The target was a DUF1492 domain-containing protein from Lachnoanaerobaculum.

Target sequence: MNSAKAELMEVRRLCLKIYQLTREKEALLGITKKTSSNERVQTSAGNGGIEAVVVERERIQKNIDKTVSLYMNKRQQIIDRIHRTDKEAYIQVLYKRYIEGKKYEEMKREMHYEVSYLKKLHGKALNAYTNVMDKE

Starting antibody Fv: VH: QVQLVQSGSELKKPGASVKVSCKASGYTSTDDYIHWVRQAPGQGLEWMGWIYIGTGYPTYADDFKGRFVFSLDTSVSTAYLQISSLKAEDTAVYYCARGKNNPNLLAYWGQGTLVTVSS VL: DIVMTQSPLSLPVTPGEPASISCKSSQSLGQGFIPLQYLAWYLQKPGQSPQLLIYWASRRYSGVPDRFSGSGSGTDFTLKISRVEAEDVGVYYCKQFLYLPAFGQGTKLEIK

Modelled complex:
């Protein structure tokens, strides 16, 4: 895998991790709301079970916060490197592809280029990004 | 608890140059950014760009490409903003700013440096 | 290229009353399926440097009183002060940080 593409894809991996952790936290919140609102859900733990759910939610929240911090630092580094490619066409392609997460068909509609040209432009932009990384 | 201390006010004539300094003290990291923000008298905040401390590579907002140059001297933990060919419309307070745990959430600000350009 | 538009630009408020400031972006500040909005609010008190108030559209920065709250998503964002105090006087700026940062033009909050 191209090292520039691998780095650019890392921000998307962190996005997915944040999403998954958020879903886990919300699933536990749903259990807490159900127990306290109007329905008795039989569990193997009584008051200690509810307290354990609260503690687990706090642990997941700490992991979310840590992952968001890693995500923002990686994203900032990537945005900085994208701008150092210093050609507007490259900057636009890399932003849409890796920061906005858009597929080529969406990019065709927004940038008014054919997909074949976008693929060529994307390759040139990745080479420029690689040169930025190598100069560091 | 980073502190950013900027150089004092400057009074300049059109066509001159100025160099504003921003010295970081306290806890600092090289994997971070210094942002520059302009505020003309009675006007709002304008983001001018950033400089990455690790490489010294600047990125400028479109309106600040040209006469505005960001630089670093890491040996003294100081960032610089240099403005050449000064114009009257460059009269403004210039801030440096930095994130704490997120490089775009500007938690630390210098006190500002007033640059006045008049005949 | 994201334009940030605030309203109102001037907001006179009676002490103890609520205040509400609108910020609209020229394009969405959300990204994919992540529940994050790339918007922050800053306050510049008279004669002072700006200070961070709100980030991720709704999360208060450390030390910010709970009378300040942020909300919104996509292109429409709001900062609310539940009960304005004399120390809240200043200019409030929204800022997007989805791309290269950009500030709104500011909202000056004044005591009537």
């Amino acid at each position: 895998m191209n090292s520039a593409k691998a780095e650019l894809m890392e921000v998307r991996r962190l996005c997915l991790k944040i999403y998954q952790l958020t879903r886990e936290k919300e699933a536990l919140l749903g259990i807490t709301k159900k127990t306290s609102s109007n329905e008795r859900v039989q569990t193997s733990a009584g008051n200690g079970g509810i307290e354990a759910v609260v503690v687990e939610r706090e642990r997941i929240q700490k992991n979310i916060d840590k992952t968001v911090s890693l995500y923002m630092n990686k994203r900032q580094q990537i945005i900085d490197r994208i701008h150092r490619t210093d050609k507007e066409a490259y900057i636009q392609v890399l932003y849409k592809r890796y920061i906005e997460g858009k597929k080529y068909e969406e990019m065709k509609r927004e940038m008014h280029y054919e997909v074949s040209y976008l693929k060529k432009l994307h390759g040139k932009a990745l080479n420029a990004y690689t040169n930025v990384m190598d100069k560091e | 608890q980073v502190q950013l201390v900027q150089s004092g006010s400057e009074l300049k004539k059109p066509g001159a140059s100025v160099k504003v300094s921003c010295k970081a003290s306290g806890y600092t990291s090289t994997d971070d950014y210094i942002h520059w923000v302009r505020q003309a008298p009675g006007q709002g905040l304008e983001w001018m760009g950033w400089i990455y401390i690790g490489t010294g590579y600047p990125t400028y907002a479109d309106d600040f490409k040209g006469r505005f140059v960001f630089s670093l001297d890491t040996s003294v933990s100081t960032a610089y903003l240099q403005i050449s060919s000064l114009k009257a419309e460059d009269t403004a307070v210039y801030y440096c700013a930095r994130g704490k745990n997120n490089p775009n959430l500007l938690a630390y600000w210098g006190q500002g440096t007033l640059v006045t350009v008049s005949s | 290229d994201i334009v940030m538009t605030q309203s109102p630009l001037s907001l006179p408020v009676t002490p103890g009353e609520p205040a509400s400031i609108s910020c609209k972006s020229s394009q969405s500040l959300g990204q994919g399926f992540i529940p994050l909005q790339y918007l922050a609010w800053y306050l510049q008190k008279p004669g002072q440097s700006p200070q961070l108030l709100i980030y991720w559209a709704s999360r208060r920065y450390s030390g910010v009183p709970d009378r300040f709250s942020g909300s919104g998503s996509g292109t429409d964002f709001t900062l609310k002060i539940s009960r304005v105090e004399a120390e809240d006087v200043g200019v409030y700026y929204c800022k997007q940080f989805l791309y290269l940062p950009a500030f709104g033009q500011g909202t000056k909050l004044e005591i009537k």

All structures and binding outcomes were computed, and none was measured.

## Design 1

H:N102Q and L:F33Y were applied to the starting Fv (H: and L: mark the sequentially numbered heavy and light chains; target residues have no prefix). H:N102 in CDR-H3 rested against M72, and L:F33 in CDR-L1 against C15, L16 and Y19. Predicted binding was unchanged, and the start remained the running best. The glutamine only grazed V68 and M72, while the tyrosine kept the ring's partners, its hydroxyl apparently adding little.

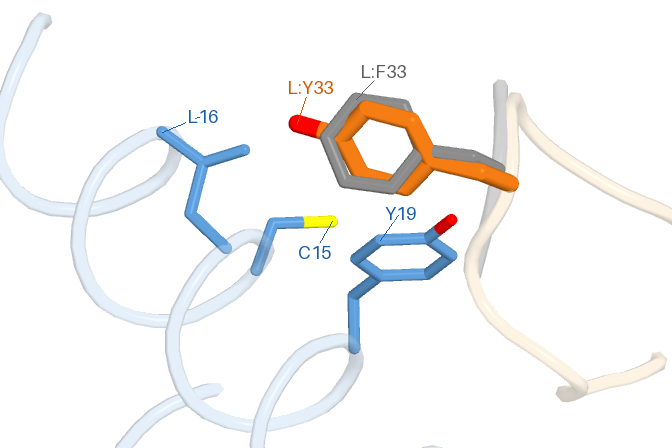
L:F33Y beside C15, L16 and Y19, with the old side chain gray, the new one orange and target residues blue. Only one of the repeated predictions is pictured each time, with dashes for its possible hydrogen bonds; the text follows the consensus of the predictions, so the two can differ.

## Design 2

H:N101D put a negative charge on a CDR-H3 residue that brushed S69 and N73. The swap was computed to be unfavorable and was dropped. Aspartate made the same faint contacts, which left the loss unexplained, although partly burying an unpaired charge may have been costly.

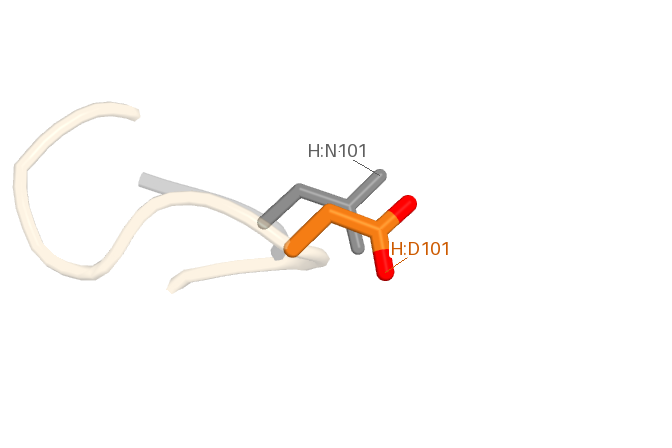
H:N101D, with no target residue close enough to draw.

## Design 3

L:I34L and L:Y38I both altered CDR-L1. L:I34 touched C15 and Y71, while L:Y38 hydrogen-bonded to Y71 and lay against Y71, M72 and R75. Predicted binding held level, and neither swap was kept. Leucine also reached I18, whereas isoleucine had no lasting contact, so a gain may have offset a loss.

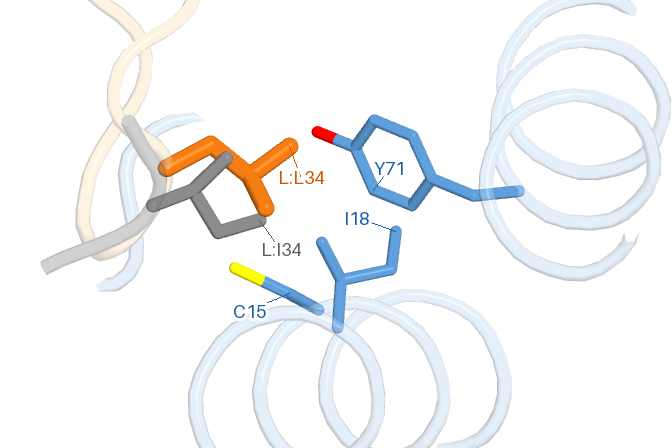
L:I34L with C15, I18 and Y71.

## Design 4

H:Y52N replaced a CDR-H2 tyrosine that skimmed D80, and H:L105Q a CDR-H3 leucine with no stable target contact. Predicted binding was improved, making this the running best. H:N52 hydrogen-bonded to D80, and H:Y33 gained a bond to D80 as H:W50 lost one. H:Q105 stayed unengaged. The compact amide probably suited the carboxylate better than the bulky ring, though neither swap was tested alone.

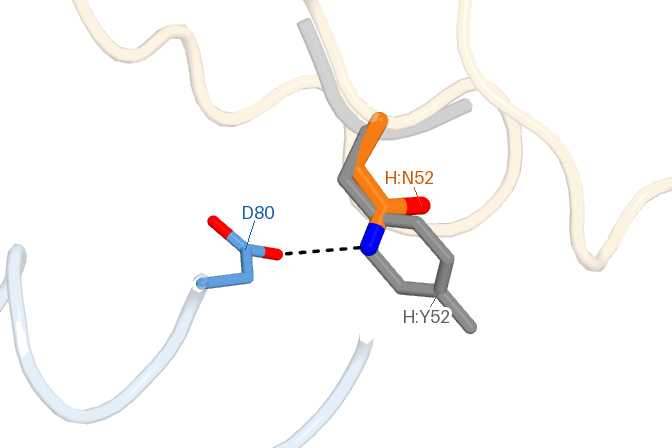
H:Y52N next to D80.

## Design 5

L:Y99R changed a CDR-L3 tyrosine that leaned on Y95 and E100 and hydrogen-bonded to the latter. It was computed to be neutral and was not retained. Arginine kept the Y95 contact and formed a salt bridge with E100, but repulsion from nearby K96 may have cancelled the benefit.

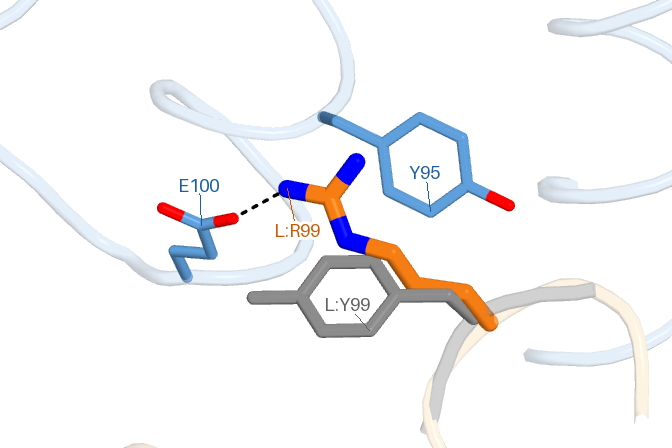
L:Y99R with Y95 and E100.

## Design 6

H:N52Y restored tyrosine where asparagine had bonded to D80, and L:F33Y modified the ring lying against L16 and Y19. The pair was predicted to diminish binding and was discarded. L:Y33 touched C15, L16 and Y19, but H:Y52 scarcely reached D80, and H:Y33 lost its bond there too. Since L:F33Y had belonged to a neutral pair in design 1, the lost D80 bonds were the likelier cause.

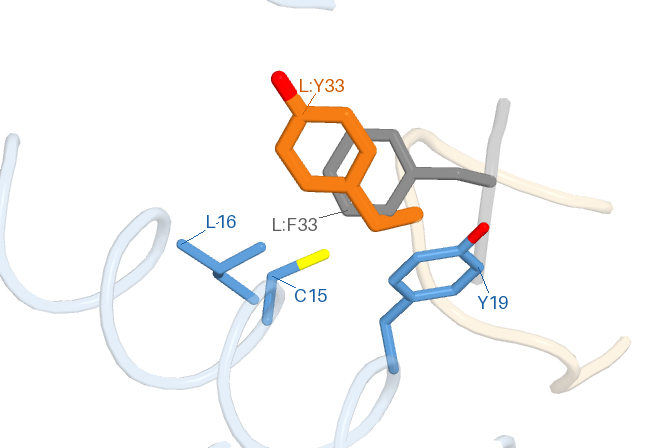
L:F33Y alongside C15, L16 and Y19.

## Design 7

H:Y33R in CDR-H1 and H:W50E in CDR-H2 exchanged aromatics for charges. H:Y33 contacted Q76 and hydrogen-bonded to D80, while H:W50 covered Q76 and I79. With predicted binding unchanged, design 4 remained the running best. Arginine formed a salt bridge with D80 and bonded to the Q76 backbone, but glutamate gave up the tryptophan's packing and sat near the like charge of D80. These effects plausibly balanced.

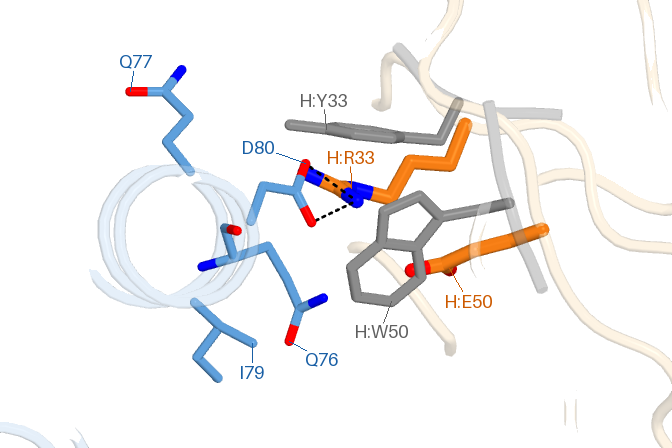
H:Y33R and H:W50E with Q76, Q77, I79 and D80.

## Design 8

H:P103E replaced a CDR-H3 proline resting on Q76, and L:Y38F removed the hydroxyl that bonded to Y71. The combination was computed to be favorable and became the running best. Glutamate lightly touched S69 and M72, and phenylalanine stayed against M72 and R75. Nearby, L:Q31 gained a hydrogen bond to R75 and L:Y99 shifted its packing from E100 to I99, while H:N102 left M72. The loops may have settled into a better fit, but neither swap could be credited separately.

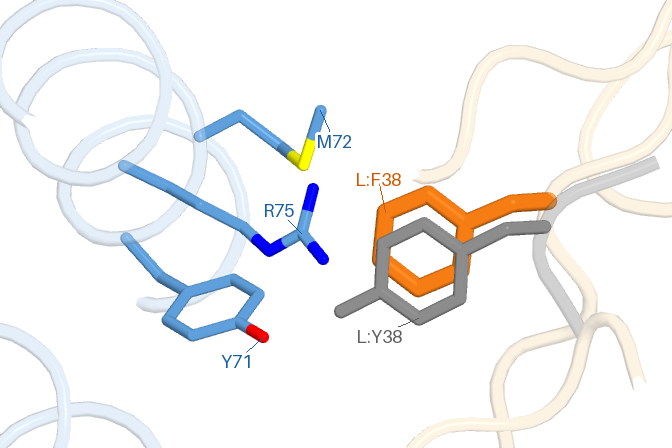
L:Y38F among Y71, M72 and R75.

## Design 9

H:Y57Q changed a CDR-H2 ring lying along R84, and H:N104Y a CDR-H3 amide hydrogen-bonded to Q76. Predicted binding was reduced, so both were dropped. Each new residue kept its predecessor's partner, and the tyrosine added packing against Q76, so local contacts offered no clear explanation. Farther away, the salt bridge from L:R59 to D65 disappeared.

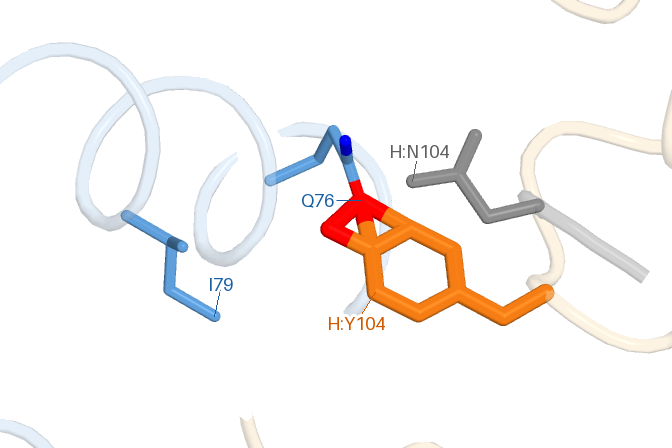
H:N104Y near Q76 and I79.

## Design 10

L:F33G removed the CDR-L1 ring that covered C15, L16 and Y19. This single swap was predicted to boost binding and was carried into the running best. Glycine only brushed C15 and Y19, L:W56 lost V68, and the L:R59 salt bridge to D65 broke. Contacts therefore did not explain the gain; glycine may have relieved crowding or backbone strain.

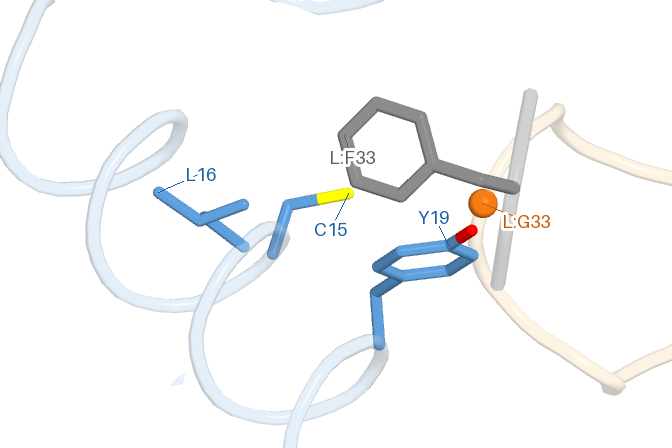
L:F33G beside C15, L16 and Y19.

## Design 11

L:P101I replaced a CDR-L3 proline that had no persistent target contact. The computed effect was unfavorable, and proline stayed. Isoleucine was equally unengaged, yet D80 lost its hydrogen bonds from H:Y33 and H:T59 and its packing with H:W50. The proline perhaps helped position the neighboring heavy chain.

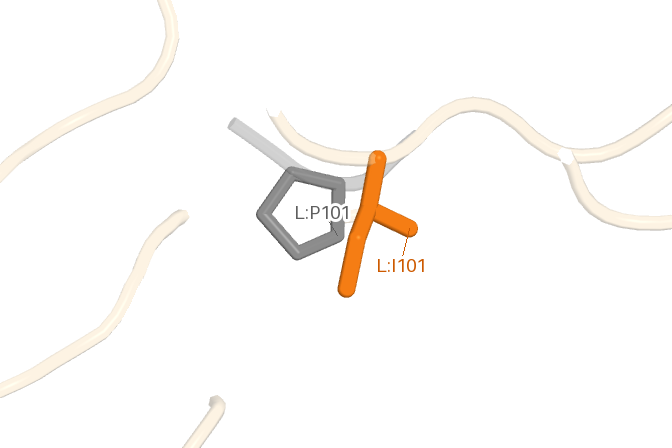
L:P101I, with no target residue within drawing range.

## Design 12

H:Y57W enlarged the ring against R84, while L:F38V shrank the side chain against M72 and R75. Predicted binding was about the same, and neither was adopted. Tryptophan kept R84, and valine kept only M72. A new bond from H:E103 to S69 may have compensated for lost light-chain contacts with R75 and I99.

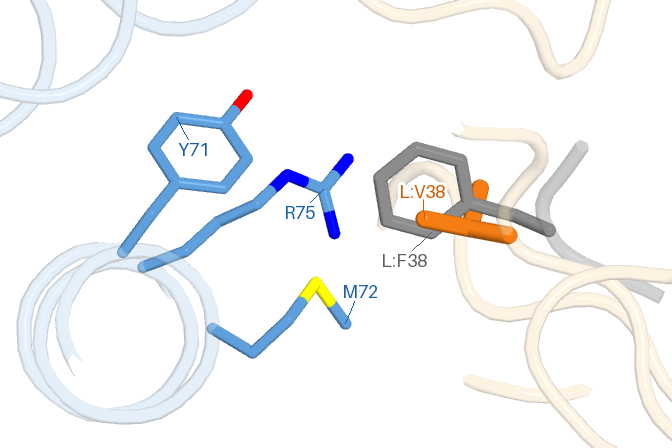
L:F38V with Y71, M72 and R75.

## Design 13

H:N52D and H:N101E turned two amides into acids, the first having bonded to D80 and the second having grazed N73. Predicted binding was sharply reduced, and the pair was rejected. Aspartate placed a negative charge beside D80, glutamate found no stable partner, and L:Q31 lost its bond to R75. Exchanging a hydrogen-bond donor for a repelling charge was a likely cause, although design 2 suggested that the acid replacing H:N101 also contributed.

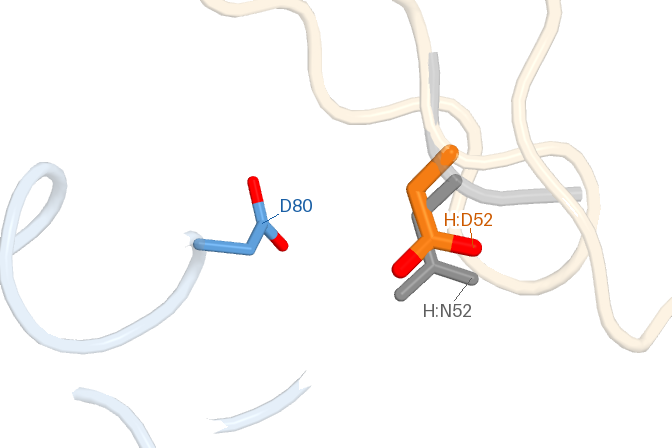
H:N52D next to D80.

## Design 14

H:N52Y again removed the amide bonded to D80, this time with L:L100F at a CDR-L3 position touching H83. Together they were predicted to diminish binding and were set aside. Phenylalanine kept H83, but tyrosine bonded to Q77 instead of D80. H:W50 also lost I79, and L:Y99 its bond to E100. As in design 6, the result was consistent with a preference for H:N52.

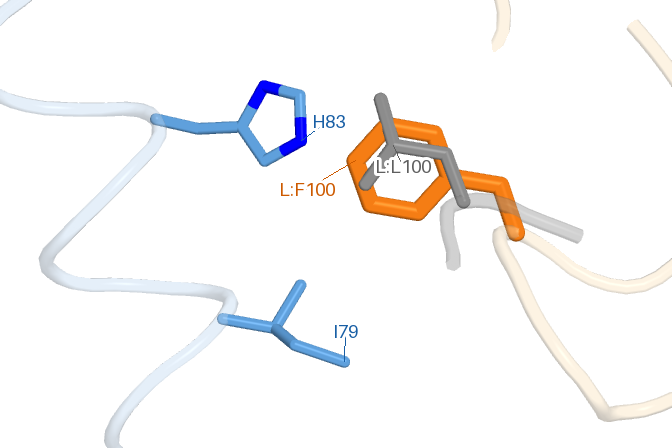
L:L100F near I79 and H83.

## Design 15

L:G32V and L:P35I added branched hydrophobic side chains to CDR-L1, where glycine skimmed C15 and proline sat against T22. They were computed to be neutral, leaving the running best in place. Valine contacted C15, I18 and Y19, and isoleucine Y19 and T22. L:Q31, however, lost its hydrogen bonds to R75 and the I99 backbone, possibly offsetting the extra packing.

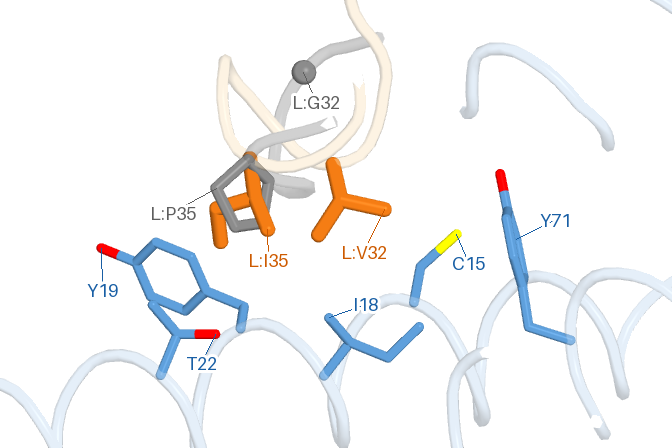
L:G32V and L:P35I with C15, I18, Y19, T22 and Y71.

## Overall result

Design 10 was the best overall, carrying H:Y52N, H:P103E, H:L105Q, L:F33G and L:Y38F. Its predicted binding was greatly improved over the start, and its interface was modelled with confidence.

Final Fv: VH: QVQLVQSGSELKKPGASVKVSCKASGYTSTDDYIHWVRQAPGQGLEWMGWINIGTGYPTYADDFKGRFVFSLDTSVSTAYLQISSLKAEDTAVYYCARGKNNENQLAYWGQGTLVTVSS VL: DIVMTQSPLSLPVTPGEPASISCKSSQSLGQGGIPLQFLAWYLQKPGQSPQLLIYWASRRYSGVPDRFSGSGSGTDFTLKISRVEAEDVGVYYCKQFLYLPAFGQGTKLEIK

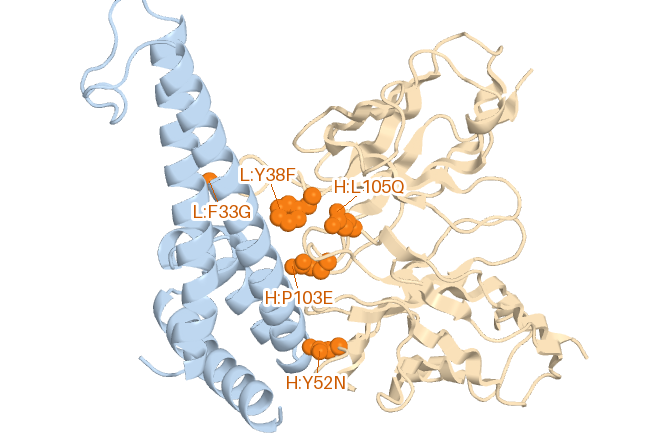
The final complex, with the target pale blue, the binder pale orange and side chains that differ from the start as orange spheres.

The predictions favored hydrogen-bond donors around D80, supplied by H:Y33, H:W50, H:T59 and the small amide of H:N52. Further hydrogen bonds joined H:N104 to Q76, L:Y99 to E100, and L:Q31 to Y71, R75 and the I99 backbone. Aromatic L:F38, L:W56 and L:F97 surrounded M72, while H:Y57 lay against R84 and hydrophobic L:L100 against H83. Glycine was preferred to a ring at L:G33, and proline to isoleucine at L:P101.

The predictions argued against an acid replacing H:N101 and, in paired swaps, against tyrosine or aspartate replacing H:N52. Added bulk near C15 and Y19 brought no computed benefit, nor did new salt bridges that came with like charges close together.